# Notebook: a 65-residue minibinder for a bacterial exopolyphosphatase

The target is exopolyphosphatase from Gammaproteobacteria, possibly one domain of it.

Target sequence: MPLNESSVAKPQEIAAIDLGSNSFHMVIARVVNGALQILGRLKQRVHLAEGLDKDNYLSEEAMERGLACLSLFAERLQGFSPDSVRIVGTHTLRLAVNSEEFLSRAKHILPYPSKLFPVRKKHA

Starting design: NVYEVLGVEVIVANGVTVYVHLGEDEDGNRRLFLIEIDNPTARVITVEQDDDEGIPRTYTLIYPQ

The two are predicted to dock like this:
Amino acid sequence: MPLNESSVAKPQEIAAIDLGSNSFHMVIARVVNGALQILGRLKQRVHLAEGLDKDNYLSEEAMERGLACLSLFAERLQGFSPDSVRIVGTHTLRLAVNSEEFLSRAKHILPYPSKLFPVRKKHA
Amino acid sequence: NVYEVLGVEVIVANGVTVYVHLGEDEDGNRRLFLIEIDNPTARVITVEQDDDEGIPRTYTLIYPQ
């Protein structure tokens, strides 16, 4: 009698997404026999930072560019478990006054945990 | 290629732990590195991975204090 899925390891697919200032990036990998195998990388220019006005509000047009990219990522992530995907972001989303609106809309497309890393100071 | 690590996140799924290292080079280019090593005690590590065209490259990751 075969045991349930817990006794037969299925390949675990994982992904990470970077919501960058110019481009959004995604990397997809799986673990096979204890080894990490990169399956692919997707990158799309969204020019998010170009959508900041003088008061640091992201325009609707910039949000739409970002959300369209996330929709393409979501198609690739069909079937991924919630625990296997992480979203990270930095400078532009920490700066934008209305970033919470963007992240809320993004969560409807990609319902995965997200984290904004600290902004590093400009270096010499 | 040299990248400063902006942060590390973790994926734990089905008993597998993978660390997501977000790197940025001096020109502002970003790359996600999926590695089984957390934040190392050394300030610098090297990682061998194929680039976007499938060519093996060595990447240097620097962890700020």
């Amino acid at each position: 009698m075969p045991l349930n899925e817990s006794s037969v390891a299925k390949p675990q697919e994982i992904a990470a997404i970077d919501l960058g200032s110019n481009s959004f990036h995604m990397v997809i990998a799986r673990v096979v026999n204890g080894a990490l195998q990169i399956l692919g990388r997707l990158k799309q220019r969204v020019h998010l930072a170009e959508g900041l006005d003088k008061d640091n509000y992201l325009s609707e047009e910039a949000m739409e560019r970002g959300l369209a990219c996330l929709s393409l990522f979501a198609e690739r992530l069909q079937g991924f478990s919630p625990d296997s995907v992480r979203i990270v972001g930095t400078h532009t989303l920490r700066l934008a006054v209305n970033s919470e609106e963007f992240l809320s809309r993004a969560k409807h497309i990609l319902p995965y945990p997200s984290k904004l890393f600290p902004v590093r100071k400009k270096h010499a | 290629n040299v990248y400063e690590v902006l942060g590390v996140e973790v994926i734990v799924a089905n008993g597998v732990t993978v660390y997501v290292h977000l790197g940025e080079d001096e020109d502002g280019n970003r790359r996600l590195f999926l590695i089984e090593i957390d934040n190392p005690t050394a300030r610098v590590i090297t990682v061998e991975q194929d680039d976007d065209e499938g060519i093996p490259r060595t990447y240097t990751l620097i962890y700020p204090q």

All structures here are computed models, and whether a substitution strengthens, weakens or preserves binding is also a computed judgement, not a measurement.

## 1. Leu34Met and Glu36Lys

The first variant changes two binder residues. Leu34, on strand 3, packs against target Val27 and Ile38. Glu36, in the loop after it, only grazes target Gly34 and Leu36.

The variant ranks higher than the starting design, so both substitutions enter the baseline. Met34 now also reaches target Ile14, Ala15 and Ala16. The Lys36 side chain hydrogen-bonds to the backbone of target Gly34 and packs on Leu36. These added contacts probably help, but the pair does not show which substitution matters more.

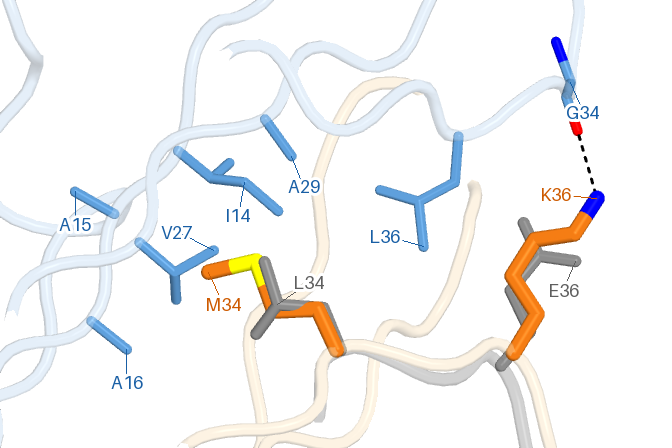
Leu34Met and Glu36Lys, with the old side chains gray, the new ones orange and target residues including Ile14, Ala16, Val27 and Gly34 blue. The close-ups each come from a single predicted structure, whose polar contacts are dashed; the discussion ignores those that don't recur across predictions.

## 2. Val10Thr and Met34Leu

Binder Val10, on strand 1, holds target Arg86 through a backbone hydrogen bond. Met34 spans target Ile14, Ala15, Ala16, Val27 and Ile38, and this variant returns it to leucine.

The result is level with the baseline, which stays as it is. Thr10 keeps the backbone bond, as expected when only the side chain changes. Leu34 keeps just Val27, yet the rank holds, so the wider reach of Met34 may count for little by itself.

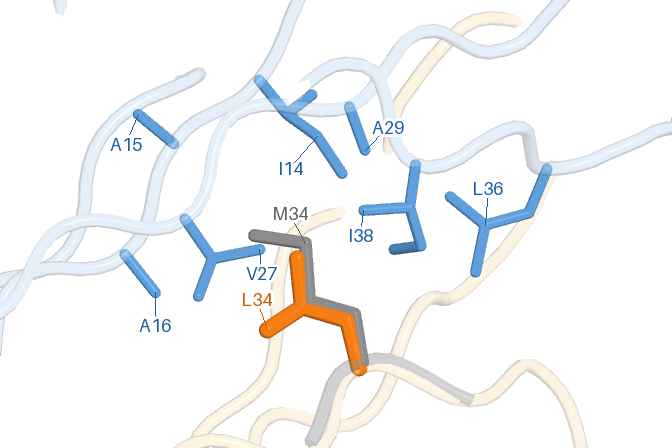
Met34Leu beside target Ile14, Ala15, Ala16, Val27 and Ile38.

## 3. Glu4Asp, Glu9Gly and Leu22Tyr

Glu4 has no steady target contact. Glu9, also on strand 1, packs on target Arg86 and Val88. Leu22, on strand 2, packs on target Asp18, Val88, Gly89 and Phe117.

This variant ranks far lower, and the baseline is kept. Gly9 touches nothing steadily, and Tyr22 loses Gly89. Elsewhere, binder Arg30 gives up its hydrogen bond to target Thr90. A likely reason is that glycine has no side chain to cover Arg86, while tyrosine is bulky for the place leucine fills; the two effects are not separated.

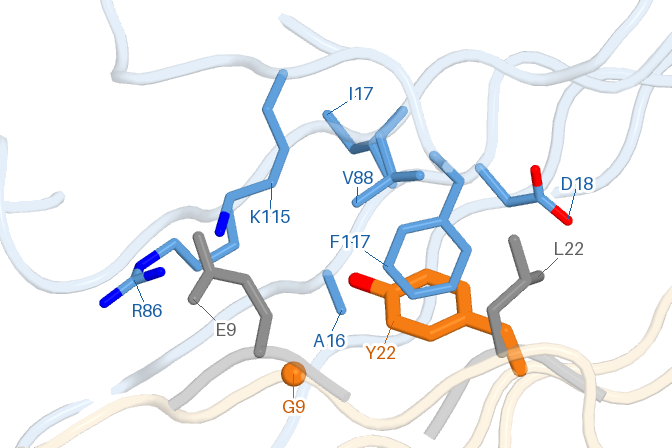
Leu22Tyr and Glu9Gly, with target Asp18, Arg86, Val88, Lys115 and Phe117 among the residues drawn.

## 4. Val18Leu and Leu32Ile

Binder Val18, on strand 2, packs on target Ile14 and Leu36. Leu32, on strand 3, packs on target Ala16, Ile17, Asp18, His25 and Val27, and its backbone hydrogen-bonds to Arg41.

Together the substitutions rank far lower than the baseline, and neither is adopted. Ile32 keeps every listed contact, whereas Leu18 makes only loose ones with Ile14, Val31 and Leu36. The larger side chain at 18 may fit poorly, though a subtler cost at 32 cannot be excluded.

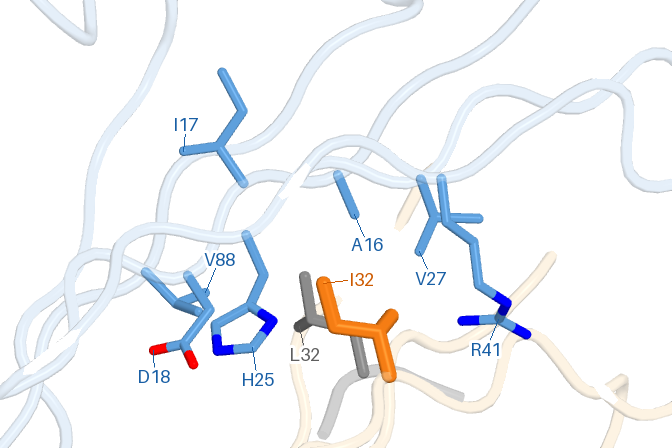
Leu32Ile next to target Ala16, Ile17, Asp18, His25, Val27 and Arg41.

## 5. Gly7Asp, Arg30Thr and Met34Leu

Gly7, on strand 1, lies near target Phe117 with little contact. Arg30, on strand 3, forms a salt bridge with target Asp18 and a hydrogen bond to Thr90. Met34 again becomes leucine.

The variant ranks lower; the baseline does not move. Asp7 packs on Phe117, and Thr30 keeps a hydrogen bond to Asp18 but has no charge to pair with it. Losing that charge pair is a plausible cause, even though binder Glu9 gains a salt bridge with target Lys115. The role of Asp7 remains open.

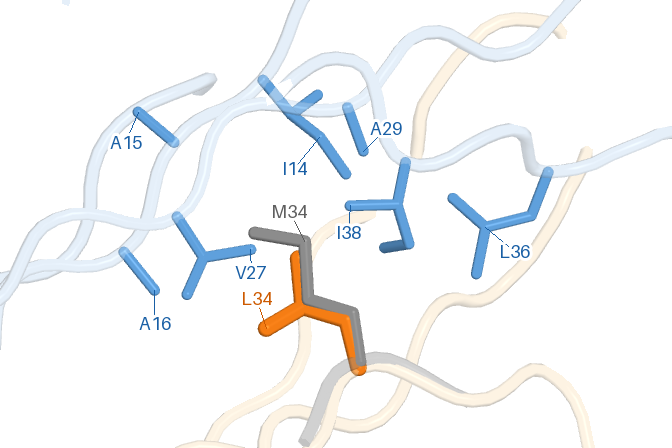
Met34Leu in the second variant to carry it, with target Ile14, Ala15, Ala16, Val27 and Ile38 among the residues shown.

## 6. Val5Ile and Met34Leu

Val5, on strand 1, has no steady contact with the target. Met34 has the same broad packing as before.

No real change in rank follows, and the baseline stands. Ile5 also stays clear of the target, and Leu34 keeps Val27 and Ile38. Both substitutions swap one hydrophobic side chain for another, which probably explains the small effect.

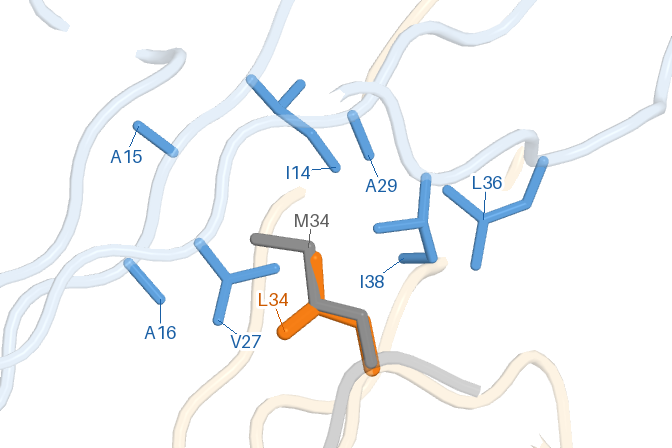
Met34Leu alongside Val5Ile, drawn with target Ile14, Ala16, Val27, Ala29 and Ile38.

## 7. Gly7Met, Asp52Glu and Gln65Asp

Gly7 sits close to target Phe117 without firm packing. The loop residues Asp52 and Gln65 lie loosely near target Arg41 and Arg120.

This combination ranks below the baseline and is dropped. Met7 packs on target Val88, Lys115 and Phe117, but binder Leu22 loses Val88 and Gly89. The bulk of Met7 may disturb its neighbor's packing. Glu52 changes little, and Asp65 has no steady contact.

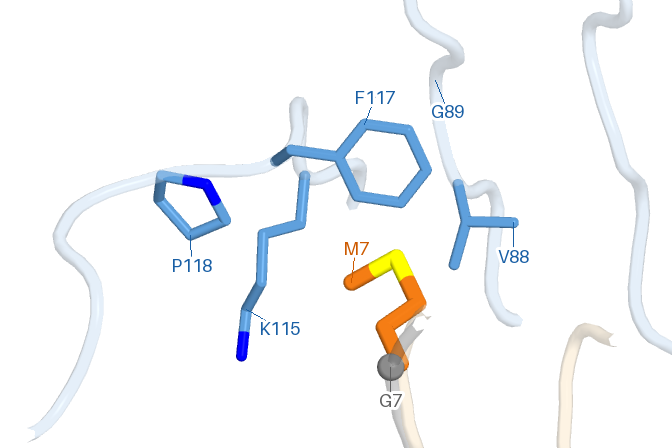
Gly7Met near target Val88, Gly89, Lys115, Phe117 and Pro118.

## 8. Arg30Asn, Leu32Gln and Lys36Leu

Arg30 pairs with target Asp18 and bonds to Thr90. Leu32 fills the patch formed by target Ala16, Ile17, Asp18, His25 and Val27. Lys36 hydrogen-bonds to the backbone of Gly34.

With all three replaced, the rank is lower, and the baseline is retained. Asn30 keeps only Asp18. Gln32 bonds to the backbone of Ala16 but loses Ile17 and His25, while Leu36 packs on target Ala35 and Leu36. A polar side chain at 32 and the lost charge at 30 are both likely costs, not separated here.

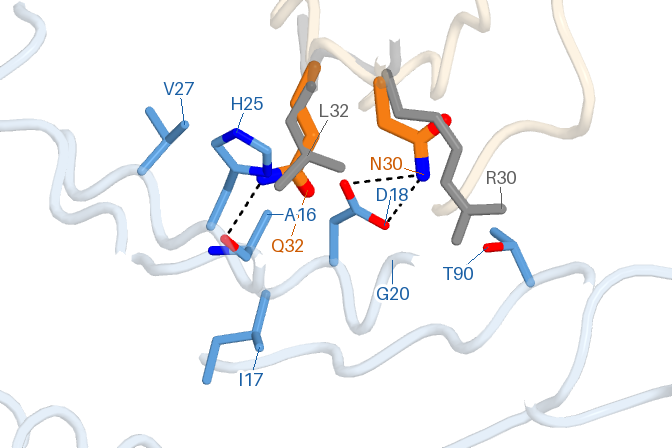
Leu32Gln and Arg30Asn, with target Ala16, Ile17, Asp18, His25, Val27 and Thr90 in view.

## 9. Glu4Lys, Leu6Ile and Val20Ile

Glu4 has no steady contact. Leu6, on strand 1, brushes target Thr90, Phe117 and Pro118. Val20, on strand 2, packs on target Ala16.

The variant is on par with the baseline, which remains in place. Ile6 packs on Thr90 and Phe117, and Ile20 adds Arg86. Against that, Lys4 lies near the like-charged Arg120, and binder Pro64 loses its packing there. Small gains and losses may cancel.

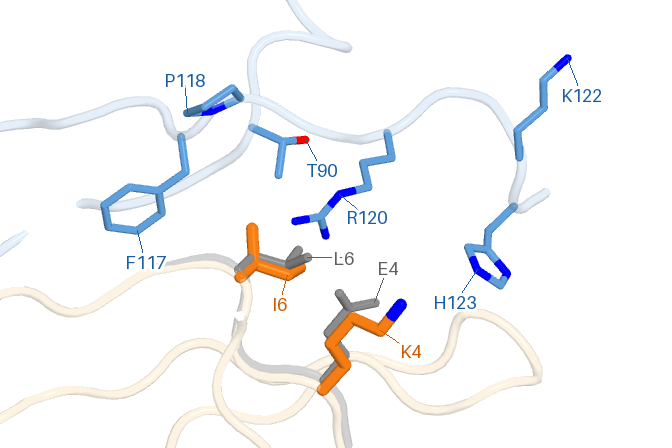
Leu6Ile and Glu4Lys, with target Thr90, Phe117, Pro118, Arg120 and His123 among the neighbors.

## 10. Val5Ile, Val10Thr and His21Phe

Val5 and His21, on strands 1 and 2, have no steady target contact. Val10 contributes its backbone hydrogen bond to target Arg86.

This variant ranks higher, and all three substitutions join the baseline. The backbone bond survives at Thr10, while Ile5 and Phe21 still do not touch the target. The only listed gain is Met34 packing on target Ala29. The contacts do not explain the improvement, and no single substitution can be credited.

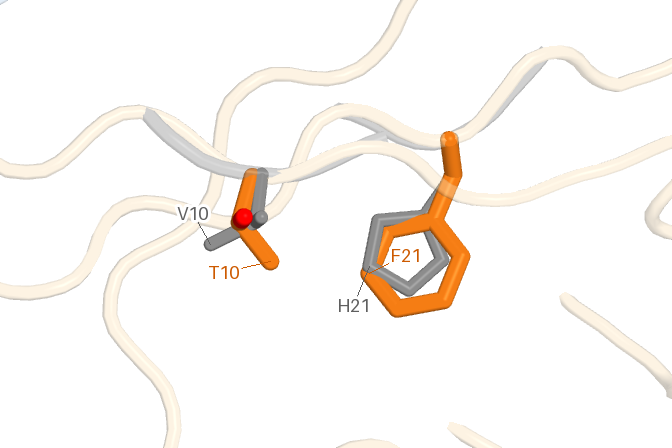
Val10Thr and His21Phe, with no target residue close enough to be drawn.

## 11. Val16Ile, Val18Asn and Leu32Lys

Val16, on strand 2, packs on target Val31 and Gly34. Val18 covers Ile14 and Leu36, and Leu32 fills its patch around target Ala16 and Val27.

The drop is large, and the baseline stays put. The model gives no reliable placement for this variant, so its new contacts cannot be read. Putting a polar group at 18 and a positive charge at 32, where hydrophobic side chains had packed, is the likeliest trouble.

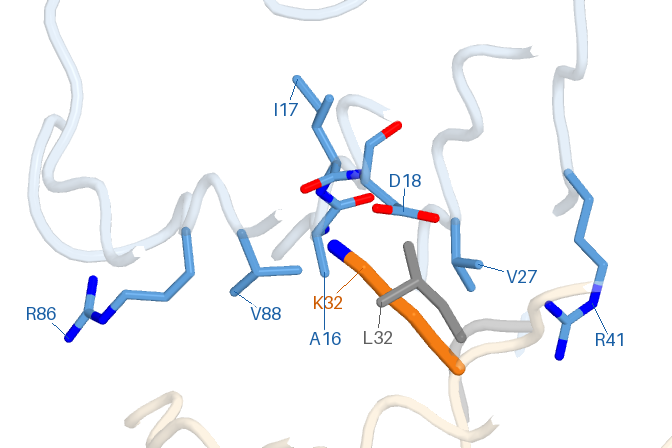
Leu32Lys laid onto the earlier design's pose, near target Ala16, Ile17, Asp18, Val27 and Arg41.

## 12. Glu9Asn, Val16Asp and Glu24Ala

Glu9 packs on target Arg86, and Val16 on Val31 and Gly34. Glu24, on strand 2, packs on and hydrogen-bonds to target His123.

The variant matches the baseline without displacing it. Asn9 still packs on Arg86 and Asp16 on Val31, but Ala24 has no steady contact. Losing the His123 bond appears affordable in this combination, perhaps because the packing at 9 and 16 largely persists.

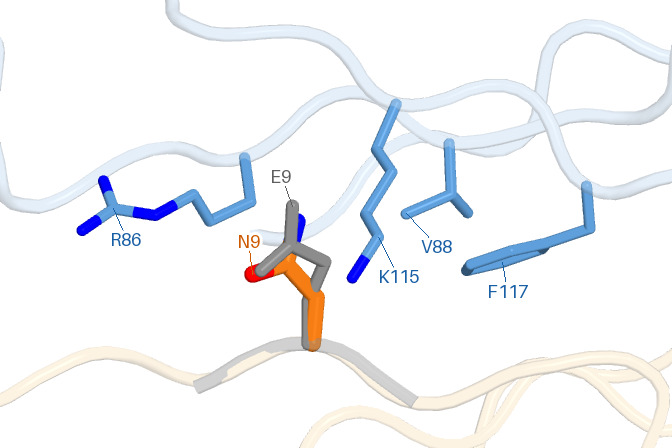
Glu9Asn beside target Arg86, Val88, Lys115 and Phe117.

## 13. Leu22Val and Glu48Thr

Leu22 packs on target Asp18, Val88, Gly89 and Phe117. Glu48, on strand 4, has no steady contact.

The pair ranks lower, leaving the baseline unchanged. Val22 retains only Phe117, and Thr48 still touches nothing. Valine's shorter side chain probably leaves part of this surface uncovered, despite a new salt bridge between binder Glu9 and target Lys115.

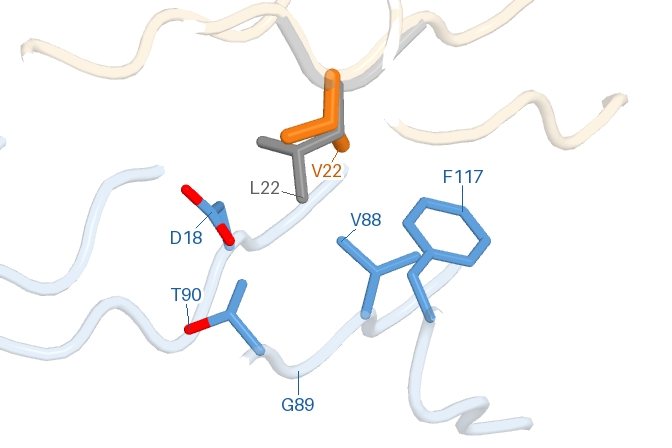
Leu22Val with target Asp18, Val88, Gly89, Thr90 and Phe117.

## 14. Val12Gly, Arg30Trp and Leu32Gln

Val12, on strand 1, is loosely placed near target Gln12. Arg30 binds Asp18 and Thr90, and Leu32 packs across target Ala16, Ile17, Asp18, His25 and Val27.

The variant falls far below the baseline and is not carried forward. Trp30 packs on Thr90 but loses the salt bridge. Gln32 bonds to the backbone of Ala16 and packs only there and on Asp18. Lost charge at 30 and lost hydrophobic packing at 32 are likely contributors; the share due to Gly12 is unknown.

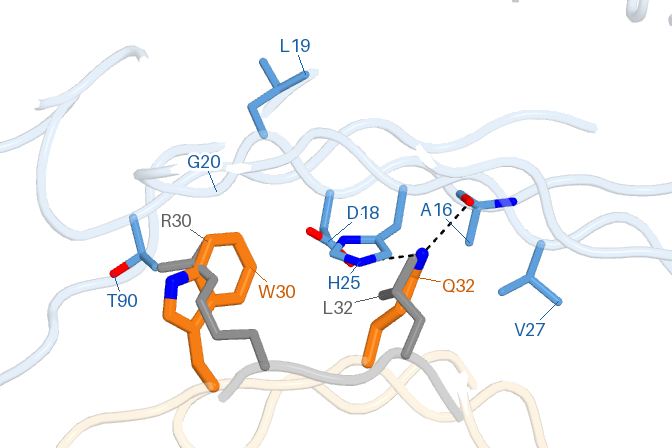
Leu32Gln and Arg30Trp, with target Ala16, Asp18, His25, Val27 and Thr90 among the residues drawn.

## 15. Glu4Ala and Gln49Arg

Glu4 lies loosely near target Arg120. Gln49, on strand 4, is just as loosely placed by Ile38 and Arg41.

The ranking is essentially unchanged, as is the baseline. Ala4 makes no steady contact, while Arg49 packs on Ile38. Since both original residues touch the target only lightly, there is probably little to lose.

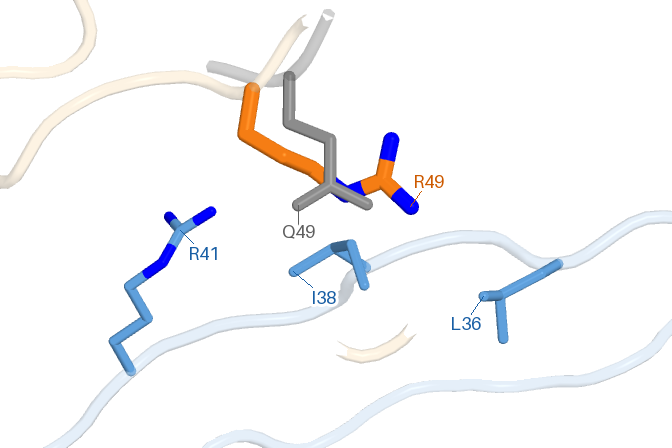
Gln49Arg near target Leu36, Ile38 and Arg41.

## 16. Ile11Tyr, Leu22Ile and Gln49Ala

Ile11, on strand 1, packs on target Ile14, Ser84 and Arg86. Leu22 covers Asp18, Val88, Gly89 and Phe117, and Gln49 sits lightly by Ile38 and Arg41.

This variant ranks far lower, and the baseline holds. Tyr11 keeps its packing and adds side-chain hydrogen bonds to the backbone of Ala15 and Arg86. Ile22 loses Asp18 and Gly89, and Ala49 touches nothing. The weaker coverage at 22 may contribute, but the contacts do not account for so large a fall.

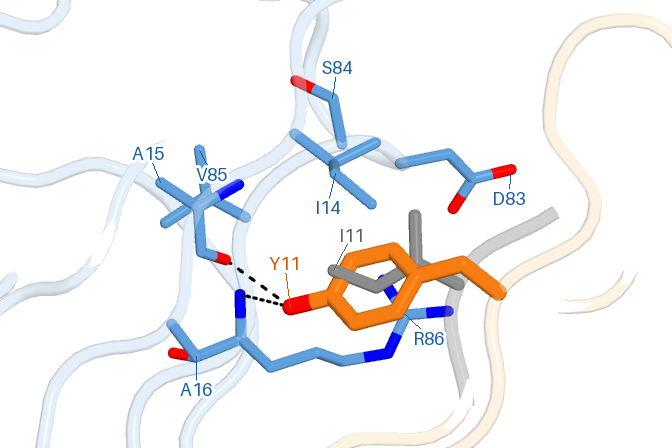
Ile11Tyr with target Ile14, Ala15, Ser84 and Arg86 among its neighbors.

## 17. Ala13Leu and Asn14Arg

Ala13, on strand 1, packs on target Gln12 and Val31. In the next loop, the Asn14 side chain hydrogen-bonds to the backbone of target Lys10 and Val31, and its own backbone bonds to Gln12.

The variant ranks about equal to the baseline and does not replace it. Leu13 packs on Gln12 and Ile14, and Arg14 swaps its hydrogen bonds for packing on Pro11. The new packing may offset the lost bonds.

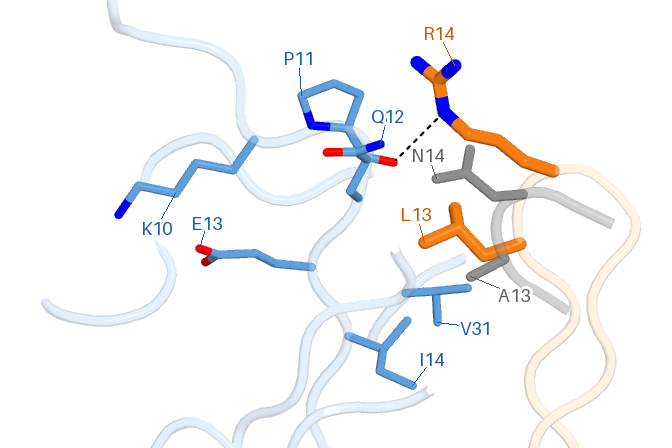
Ala13Leu and Asn14Arg, with target Lys10, Pro11, Gln12, Ile14 and Val31 in view.

## The best design

The overall best is the baseline set by variant 10. It carries Val5Ile, Val10Thr, His21Phe, Leu34Met and Glu36Lys, and it ranks far higher than the starting design.

Final design: NVYEILGVETIVANGVTVYVFLGEDEDGNRRLFMIKIDNPTARVITVEQDDDEGIPRTYTLIYPQ

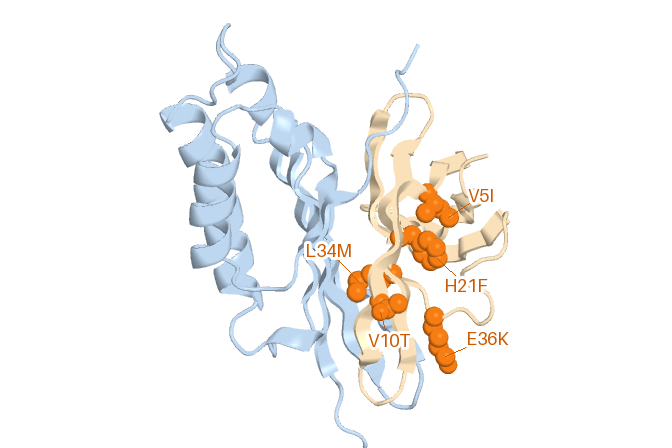
The whole final complex, with the target pale blue, the binder pale orange and the side chains that differ from the start as orange spheres.

## What this target wants from a binder

The predictions favor a hydrophobic core with charge placed at its edge. At 32, leucine suits the patch around target Ala16 and Val27; every variant with isoleucine, glutamine or lysine there ranks lower. Leucine also looks best at 22, facing Val88 and Phe117, since tyrosine, valine and isoleucine all appear in variants that fall. Valine is favored at 18, where leucine and asparagine accompany large drops. These substitutions came in combinations, so their individual costs remain uncertain.

Arginine at 30 offers a positive charge to target Asp18, and its three replacements all sit in lower-ranked variants. At 9, a side chain that covers Arg86 seems useful: asparagine is tolerated, while glycine appears in a poor combination. Position 34 accepts methionine or leucine, and lysine at 36 is a reasonable choice beside Gly34.

Positions 4, 5, 10, 13, 14 and 24 look more forgiving of the changes tried. The main things to avoid are polar or charged groups at 32, lost charge at 30, and added bulk at 7. A new contact is not enough by itself: several variants gain hydrogen bonds or salt bridges and still rank lower.